Biochemist: The target is an NmrA family NAD(P)-binding protein from Burkholderia ubonensis, possibly just one domain. How does the starting minibinder sit on it?

Target: DAPFAIGRVQGEIDRLVTGSGVAYTITRPNCFMQNFANFYADMIRAGALYLPQGDGKVSFVDVRDIAAVNAAILQRPDEHAGRTYDVTGGEALSNADVTARIGAALGRKIDYVAVSDDAAIASMRDAGMDAWSIDTLMSLSRLIAAGHAAAVSADVRTLLGRAPIAFERFVEDYVGSWR

Starting binder: MSKKFKKIAKEVKKLVKEEPGNGFYIINIKEIQEKLDRAEKSAKKAEHLVIIYPPGKTLVFIVEEEE

Predicted starting complex, target first:
Amino acid sequence: DAPFAIGRVQGEIDRLVTGSGVAYTITRPNCFMQNFANFYADMIRAGALYLPQGDGKVSFVDVRDIAAVNAAILQRPDEHAGRTYDVTGGEALSNADVTARIGAALGRKIDYVAVSDDAAIASMRDAGMDAWSIDTLMSLSRLIAAGHAAAVSADVRTLLGRAPIAFERFVEDYVGSWR
Amino acid sequence: MSKKFKKIAKEVKKLVKEEPGNGFYIINIKEIQEKLDRAEKSAKKAEHLVIIYPPGKTLVFIVEEEE
């Protein structure tokens, strides 16, 4: 089961490519650890992360592992022809888990506040986000809240010969983003 | 690129462009091998689609041997 549902365009690409006889490889990364260090960093610095994701867990993946997996594929494309890989971190974490770990590294409390869908939509509209982007982000958030992003895959281990980068290592490397 | 591969790549490019945030890219395999410090010519004639589905996006890379 993929970390996220496949949209219409992705489904059409999958059908076209898998039926074609051309050589392909698909990777499906889960949500990026780095989103906490860029898109959400201001909220975390202010002491609270507000997302419409309930208590859903996500096997957040470090983008450095996404890069490393795709580099490994590009080194030997023929060995990966026709394969689909799920690129995840090594553990599923809720946003409360994430804020607790970041807070521990900072030596201060960082709260997670599960906001309503309507509050999140209103906030995105007020920030000037277009309807398509709002719909996309809400669809992702609903999948997370429903528990559909929690699966942990062995594919990083298989492809790289090592465990995925741990969330604590990501926090150590990126702690400057929240100070 | 073979004719079949070019046809499929063209159709994939059309689909990728239907939604904002998607990307379609061409990668020269020799350039990648040089950066990854490969010891031998194991990446031969590699017409390959590398498709990445991050949350809410599609990124497609056409991998080709030099041309």

Structural biologist: The binder's first strand pairs with the target's through backbone hydrogen bonds to Ala23, Thr25 and Thr27. Its first helix lies against target Ile13 and Leu16, and its second against Ala71 and Leu74. Every structure and every effect of a swap here is computed, not measured.

Biochemist: What about swapping the binder's p.Tyr25Phe and p.Ile52Val?

Structural biologist: Tyr25, in a loop, has no consistent contact, while strand residue Ile52 touches target Pro29 and Asn70. The pair is predicted to be neutral and is not kept. Phe25 finds no partner, and the shorter valine reaches only Pro29.

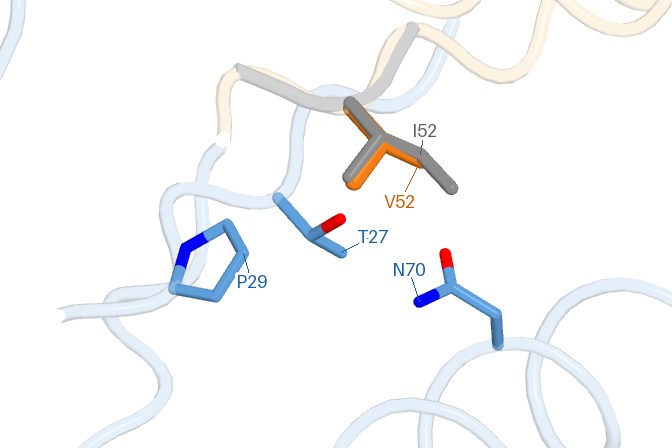
The p.Ile52Val swap near target Thr27, Pro29 and Asn70, with the old side chain gray, the new one orange and target residues blue. Only one of the repeated predictions is pictured each time, with dashes for its possible hydrogen bonds; the discussion ignores those that don't recur across predictions.

Biochemist: And p.Asn28Ser, in the second helix?

Structural biologist: Asn28 has no lasting hold on the target. The swap is predicted to stabilize the complex greatly, giving a new working design. Ser28 rests on target Phe32 and hydrogen-bonds to Asn38. The pose shifts too: binder Phe24 meets target Phe39 and Leu137, and binder Tyr25 meets Phe32. A smaller polar side chain probably lets the helix and preceding loop settle onto this hydrophobic patch.

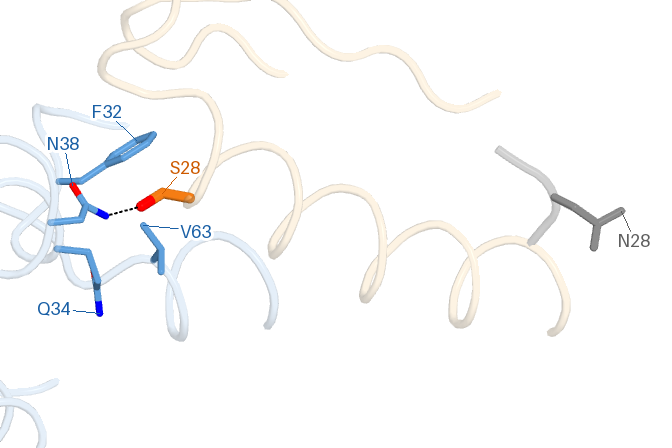
The p.Asn28Ser swap near target Phe32, Gln34, Asn38 and Val63, with the old binder overlaid on the new pose.

Biochemist: What do p.Ile32Arg and p.Ile51Thr do?

Structural biologist: Binder Ile32 now sits against target Phe32, Val63 and Ile66. Ile51, on the paired strand, touches target Ile13, Val17 and Ile26. Together the swaps are predicted to destabilize the complex severely, and are dropped. No reliable pose emerges. Both put polar groups into hydrophobic sites, so either could be responsible.

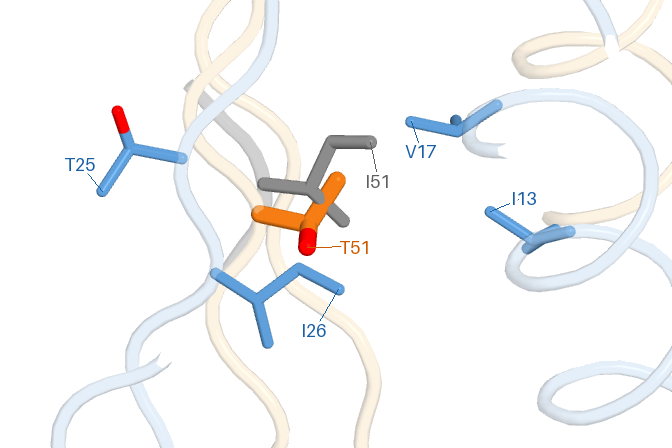
The p.Ile51Thr swap near target Ile13, Val17, Thr25 and Ile26.

Biochemist: How does p.Glu19Met fare?

Structural biologist: Glu19, just past the first helix, leans on target Val9. Methionine is predicted to be harmful, so glutamate stays. The Val9 contact survives and binder Pro55 loses target Phe32, but the contacts offer no clear explanation.

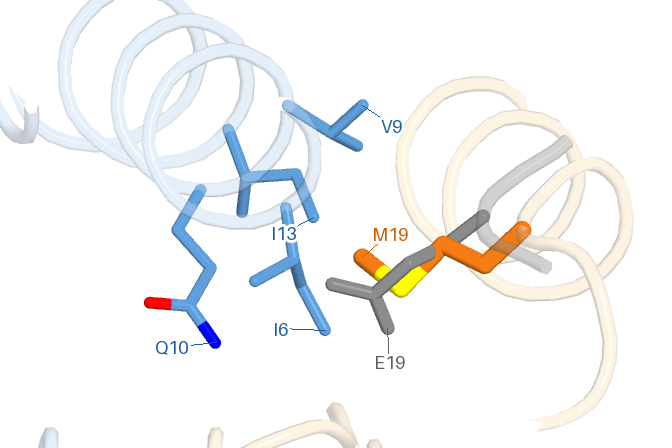
The p.Glu19Met swap near target Ile6, Val9, Gln10 and Ile13.

Biochemist: What about p.Ile27His?

Structural biologist: Ile27, in the second helix, only grazes target Asn38. The swap is predicted to be harmless, without earning a place. Histidine makes the same faint contact, suggesting a peripheral position.

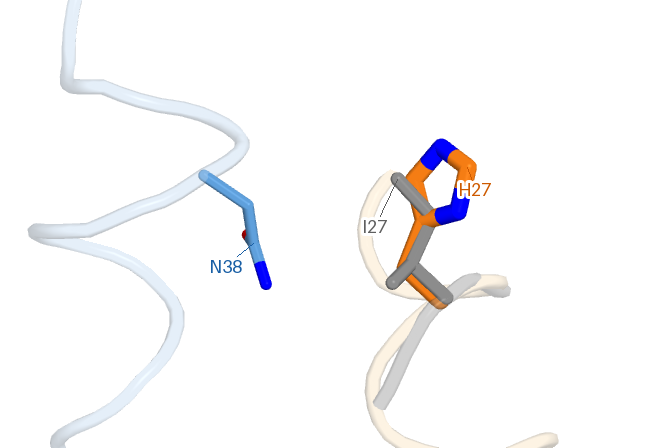
The p.Ile27His swap beside target Asn38.

Biochemist: Take p.Phe24Pro with p.Tyr53Gln.

Structural biologist: Phe24 covers target Phe39 and Leu137. Tyr53, just past the strand, touches target Gln10, Asp14, Ile26 and Arg28, hydrogen-bonding to Asp14 and to the backbones of Gln10 and Thr27. This pair is predicted to be helpful and joins the working design. Proline keeps both hydrophobic partners, and glutamine keeps the Gln10 and Thr27 bonds. Binder Pro54 gains a backbone bond to Gln10, and Thr58 reaches target Ile13. Proline may stiffen its loop, or glutamine may let the other loop sit closer, but the credit can't be divided.

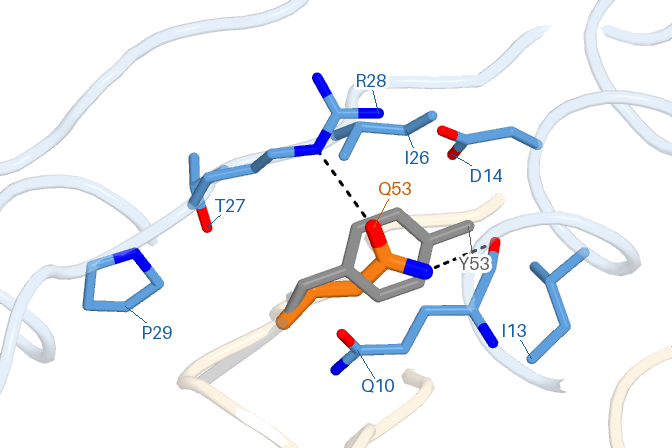
The p.Tyr53Gln swap near target Gln10, Asp14, Ile26, Thr27 and Arg28.

Biochemist: And p.Ile27Pro?

Structural biologist: Ile27 now rests on target Asn38. Proline is predicted to leave stability about unchanged and isn't adopted. It just brushes Asn38, so this contact seems to matter little.

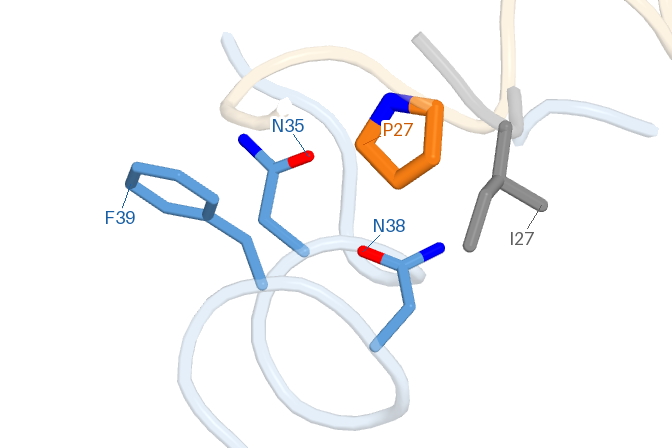
The p.Ile27Pro swap near target Asn35, Asn38 and Phe39.

Biochemist: What happens with p.Pro24Asp and p.Thr58Ser?

Structural biologist: Pro24 lies on target Phe39 and Leu137, while loop residue Thr58 hydrogen-bonds to target Gln10 and touches Ile13. The two are predicted to destabilize the complex and are set aside. Aspartate loses Leu137, and serine hardly reaches either of threonine's partners. Reduced nonpolar contact at either site could account for it.

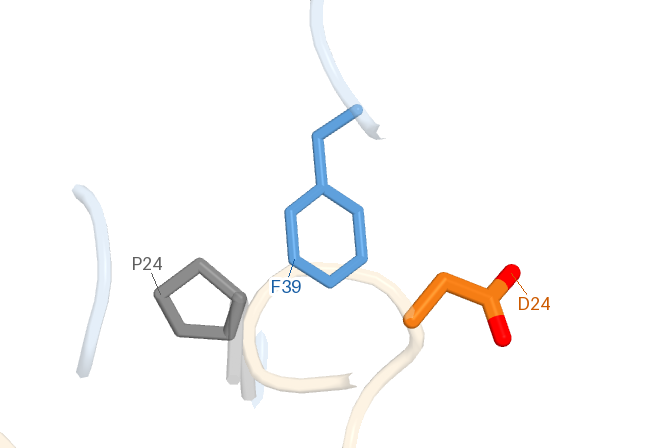
The p.Pro24Asp swap beside target Phe39, with the old binder overlaid on the new pose.

Biochemist: How about p.Glu40Tyr with p.Ile52Val?

Structural biologist: Glu40, in the second helix, skims target Leu74, and Ile52 still touches Pro29 and Asn70. No real change is predicted, so the working design stands. Tyrosine settles against Leu74 and valine keeps both partners, suggesting position 52 can spare a carbon.

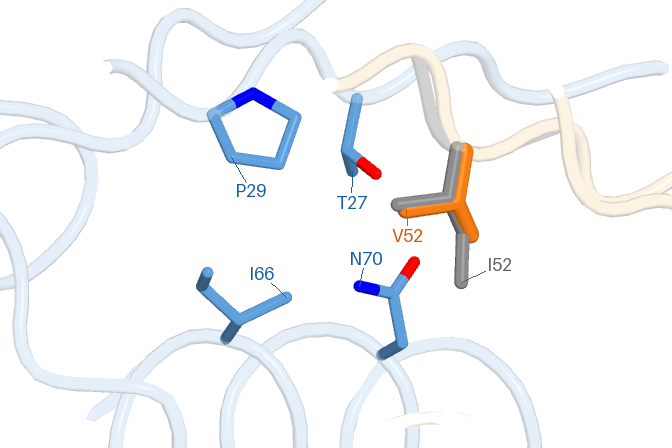
The p.Ile52Val swap near target Thr27, Pro29, Ile66 and Asn70.

Biochemist: And p.Glu40Tyr with p.Glu18Lys?

Structural biologist: Glu40 is as before. Glu18, in the first helix, forms a salt bridge with target Arg8 but also sits near the like-charged Glu12. The combination is predicted to be harmless, and is not retained. Lysine only grazes target Val9, and tyrosine only grazes Leu74. Losing an attraction and a repulsion together may cancel out.

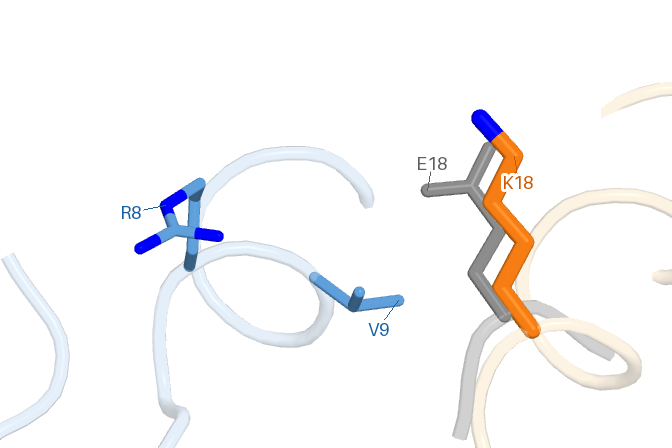
The p.Glu18Lys swap near target Arg8 and Val9.

Biochemist: What of p.Leu36Val and p.Val63Leu?

Structural biologist: Leu36, in the second helix, touches target Ala67, Asn70 and Ala71. Binder Val63, on the second strand, scarcely reaches target Leu74. These swaps are predicted to stabilize the complex, and both are carried forward. Val36 gives up Ala71, while Leu63 reaches Leu74 and Pro77. Trimming one side chain and lengthening the other may improve the fit along this target helix, though neither appears alone.

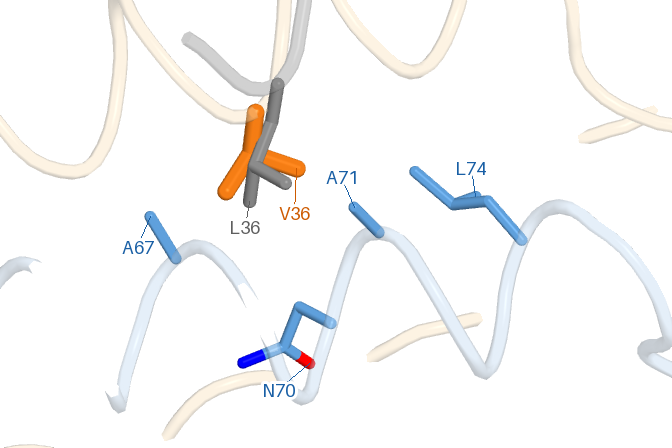
The p.Leu36Val swap near target Ala67, Asn70, Ala71 and Leu74.

Biochemist: Consider p.Gly21Asp and p.Lys35Arg.

Structural biologist: Loop residue Gly21 has no regular partner, and Lys35, in the second helix, touches target Ala67. The predicted effect is neutral, so neither stays. Aspartate finds no partner either, and arginine's similarly long chain preserves the Ala67 contact.

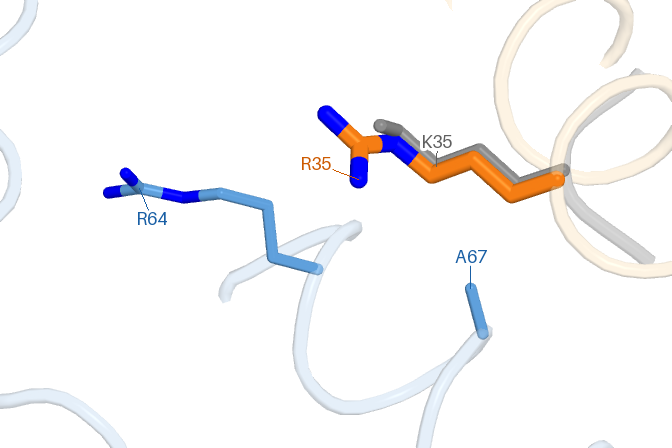
The p.Lys35Arg swap near target Arg64 and Ala67.

Biochemist: What about p.Pro24Glu with p.Gln53Ala?

Structural biologist: Pro24 now touches target Phe39, Ser133 and Leu137. Gln53 contacts target Gln10, Ile26, Thr27 and Arg28. The pair is predicted to be harmless but no better, and is passed over. Glutamate keeps Phe39 and Leu137 and hydrogen-bonds to target Tyr40, so position 24 can apparently carry a charge. Alanine still touches Gln10 and keeps the backbone bond to Thr27, which may be what counts most there.

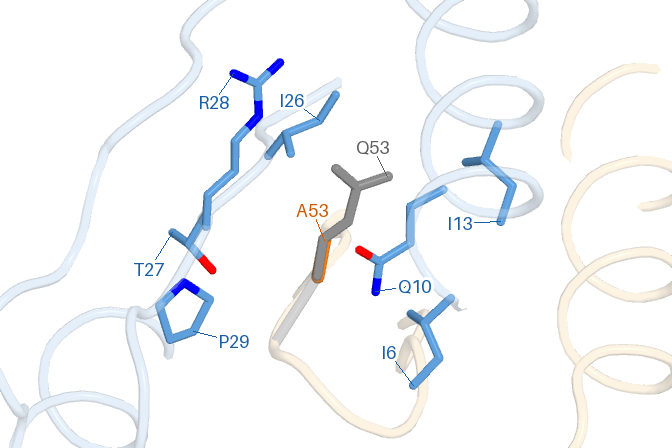
The p.Gln53Ala swap near target Gln10, Ile26, Thr27 and Arg28.

Biochemist: And p.Pro20Leu with p.Pro24Asp?

Structural biologist: Pro20 rests on target Trp132, and Pro24 is as before. This combination is predicted to be harmful and is discarded. Leucine keeps Trp132, but aspartate again holds only Phe39. Phenylalanine, proline and glutamate all reach Leu137, so aspartate's short, charged side chain is the suspect, though it always comes with another swap.

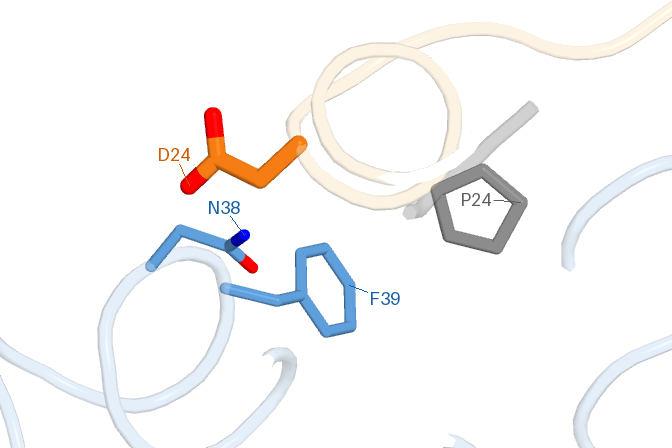
The p.Pro24Asp swap near target Asn38 and Phe39, with the old binder overlaid on the new pose.

Biochemist: How do p.Ala39Val and p.Ala43Lys fare?

Structural biologist: Ala39, in the second helix, touches target Ala71, and Ala43, just beyond it, touches Leu74. Together they are predicted to destabilize the complex, so both alanines remain. Valine adds contact with target Gln75, but lysine has no stable partner and binder Ser42 loses its hydrogen bonds to Gln75. Extra bulk may push this end of the helix away.

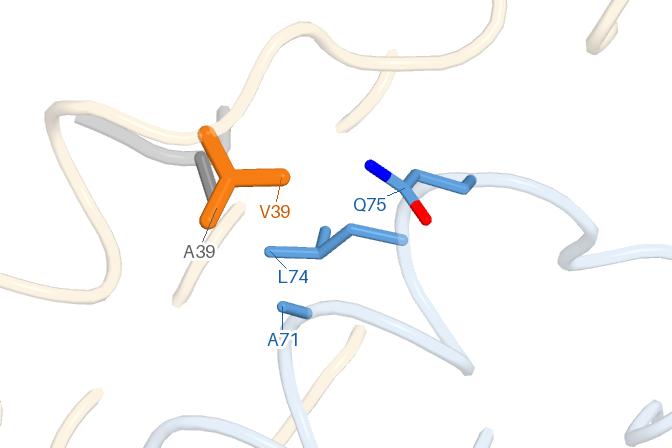
The p.Ala39Val swap near target Ala71, Leu74 and Gln75.

Biochemist: Which design comes out best overall?

Structural biologist: The one carrying p.Phe24Pro, p.Asn28Ser, p.Leu36Val, p.Tyr53Gln and p.Val63Leu. Its complex is predicted to be far more stable than the starting one, with a confidently modelled interface.

Final binder: MSKKFKKIAKEVKKLVKEEPGNGPYIISIKEIQEKVDRAEKSAKKAEHLVIIQPPGKTLVFILEEEE

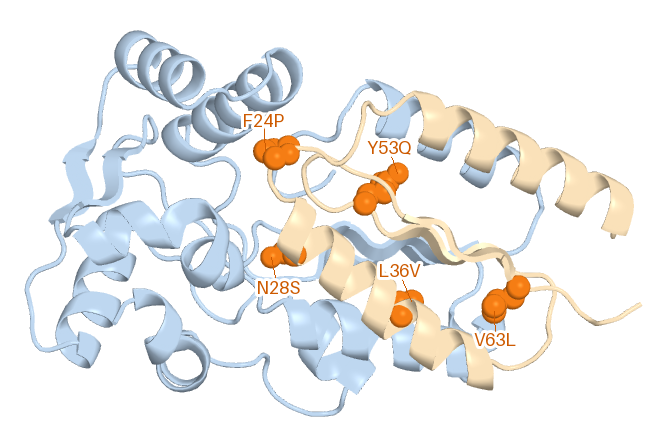
The final complex, with the target pale blue, the binder pale orange and the changed side chains as orange spheres.

Biochemist: So what does this target want from a binder?

Structural biologist: The predictions favor a strand paired with target Ala23, Thr25 and Thr27, flanked by hydrophobic side chains: binder Ile8 and Leu15 against the target helix bearing Ile13 and Leu16, Ile51 against Ile13, Val17 and Ile26, and Ile32 against Phe32, Val63 and Ile66. The clearest preference is a small, hydrogen-bonding serine at binder position 28, beside target Phe32 and Asn38.

Less certainly, they favor a residue at binder position 24 that reaches target Phe39 and Leu137, valine at 36 with leucine at 63, threonine at 58 and alanines at 39 and 43. Positions 27 and 52 look tolerant. They disfavor methionine at 19 and, on the evidence of paired swaps, aspartate at 24, polar residues at 32 and 51, and added bulk at 39 and 43.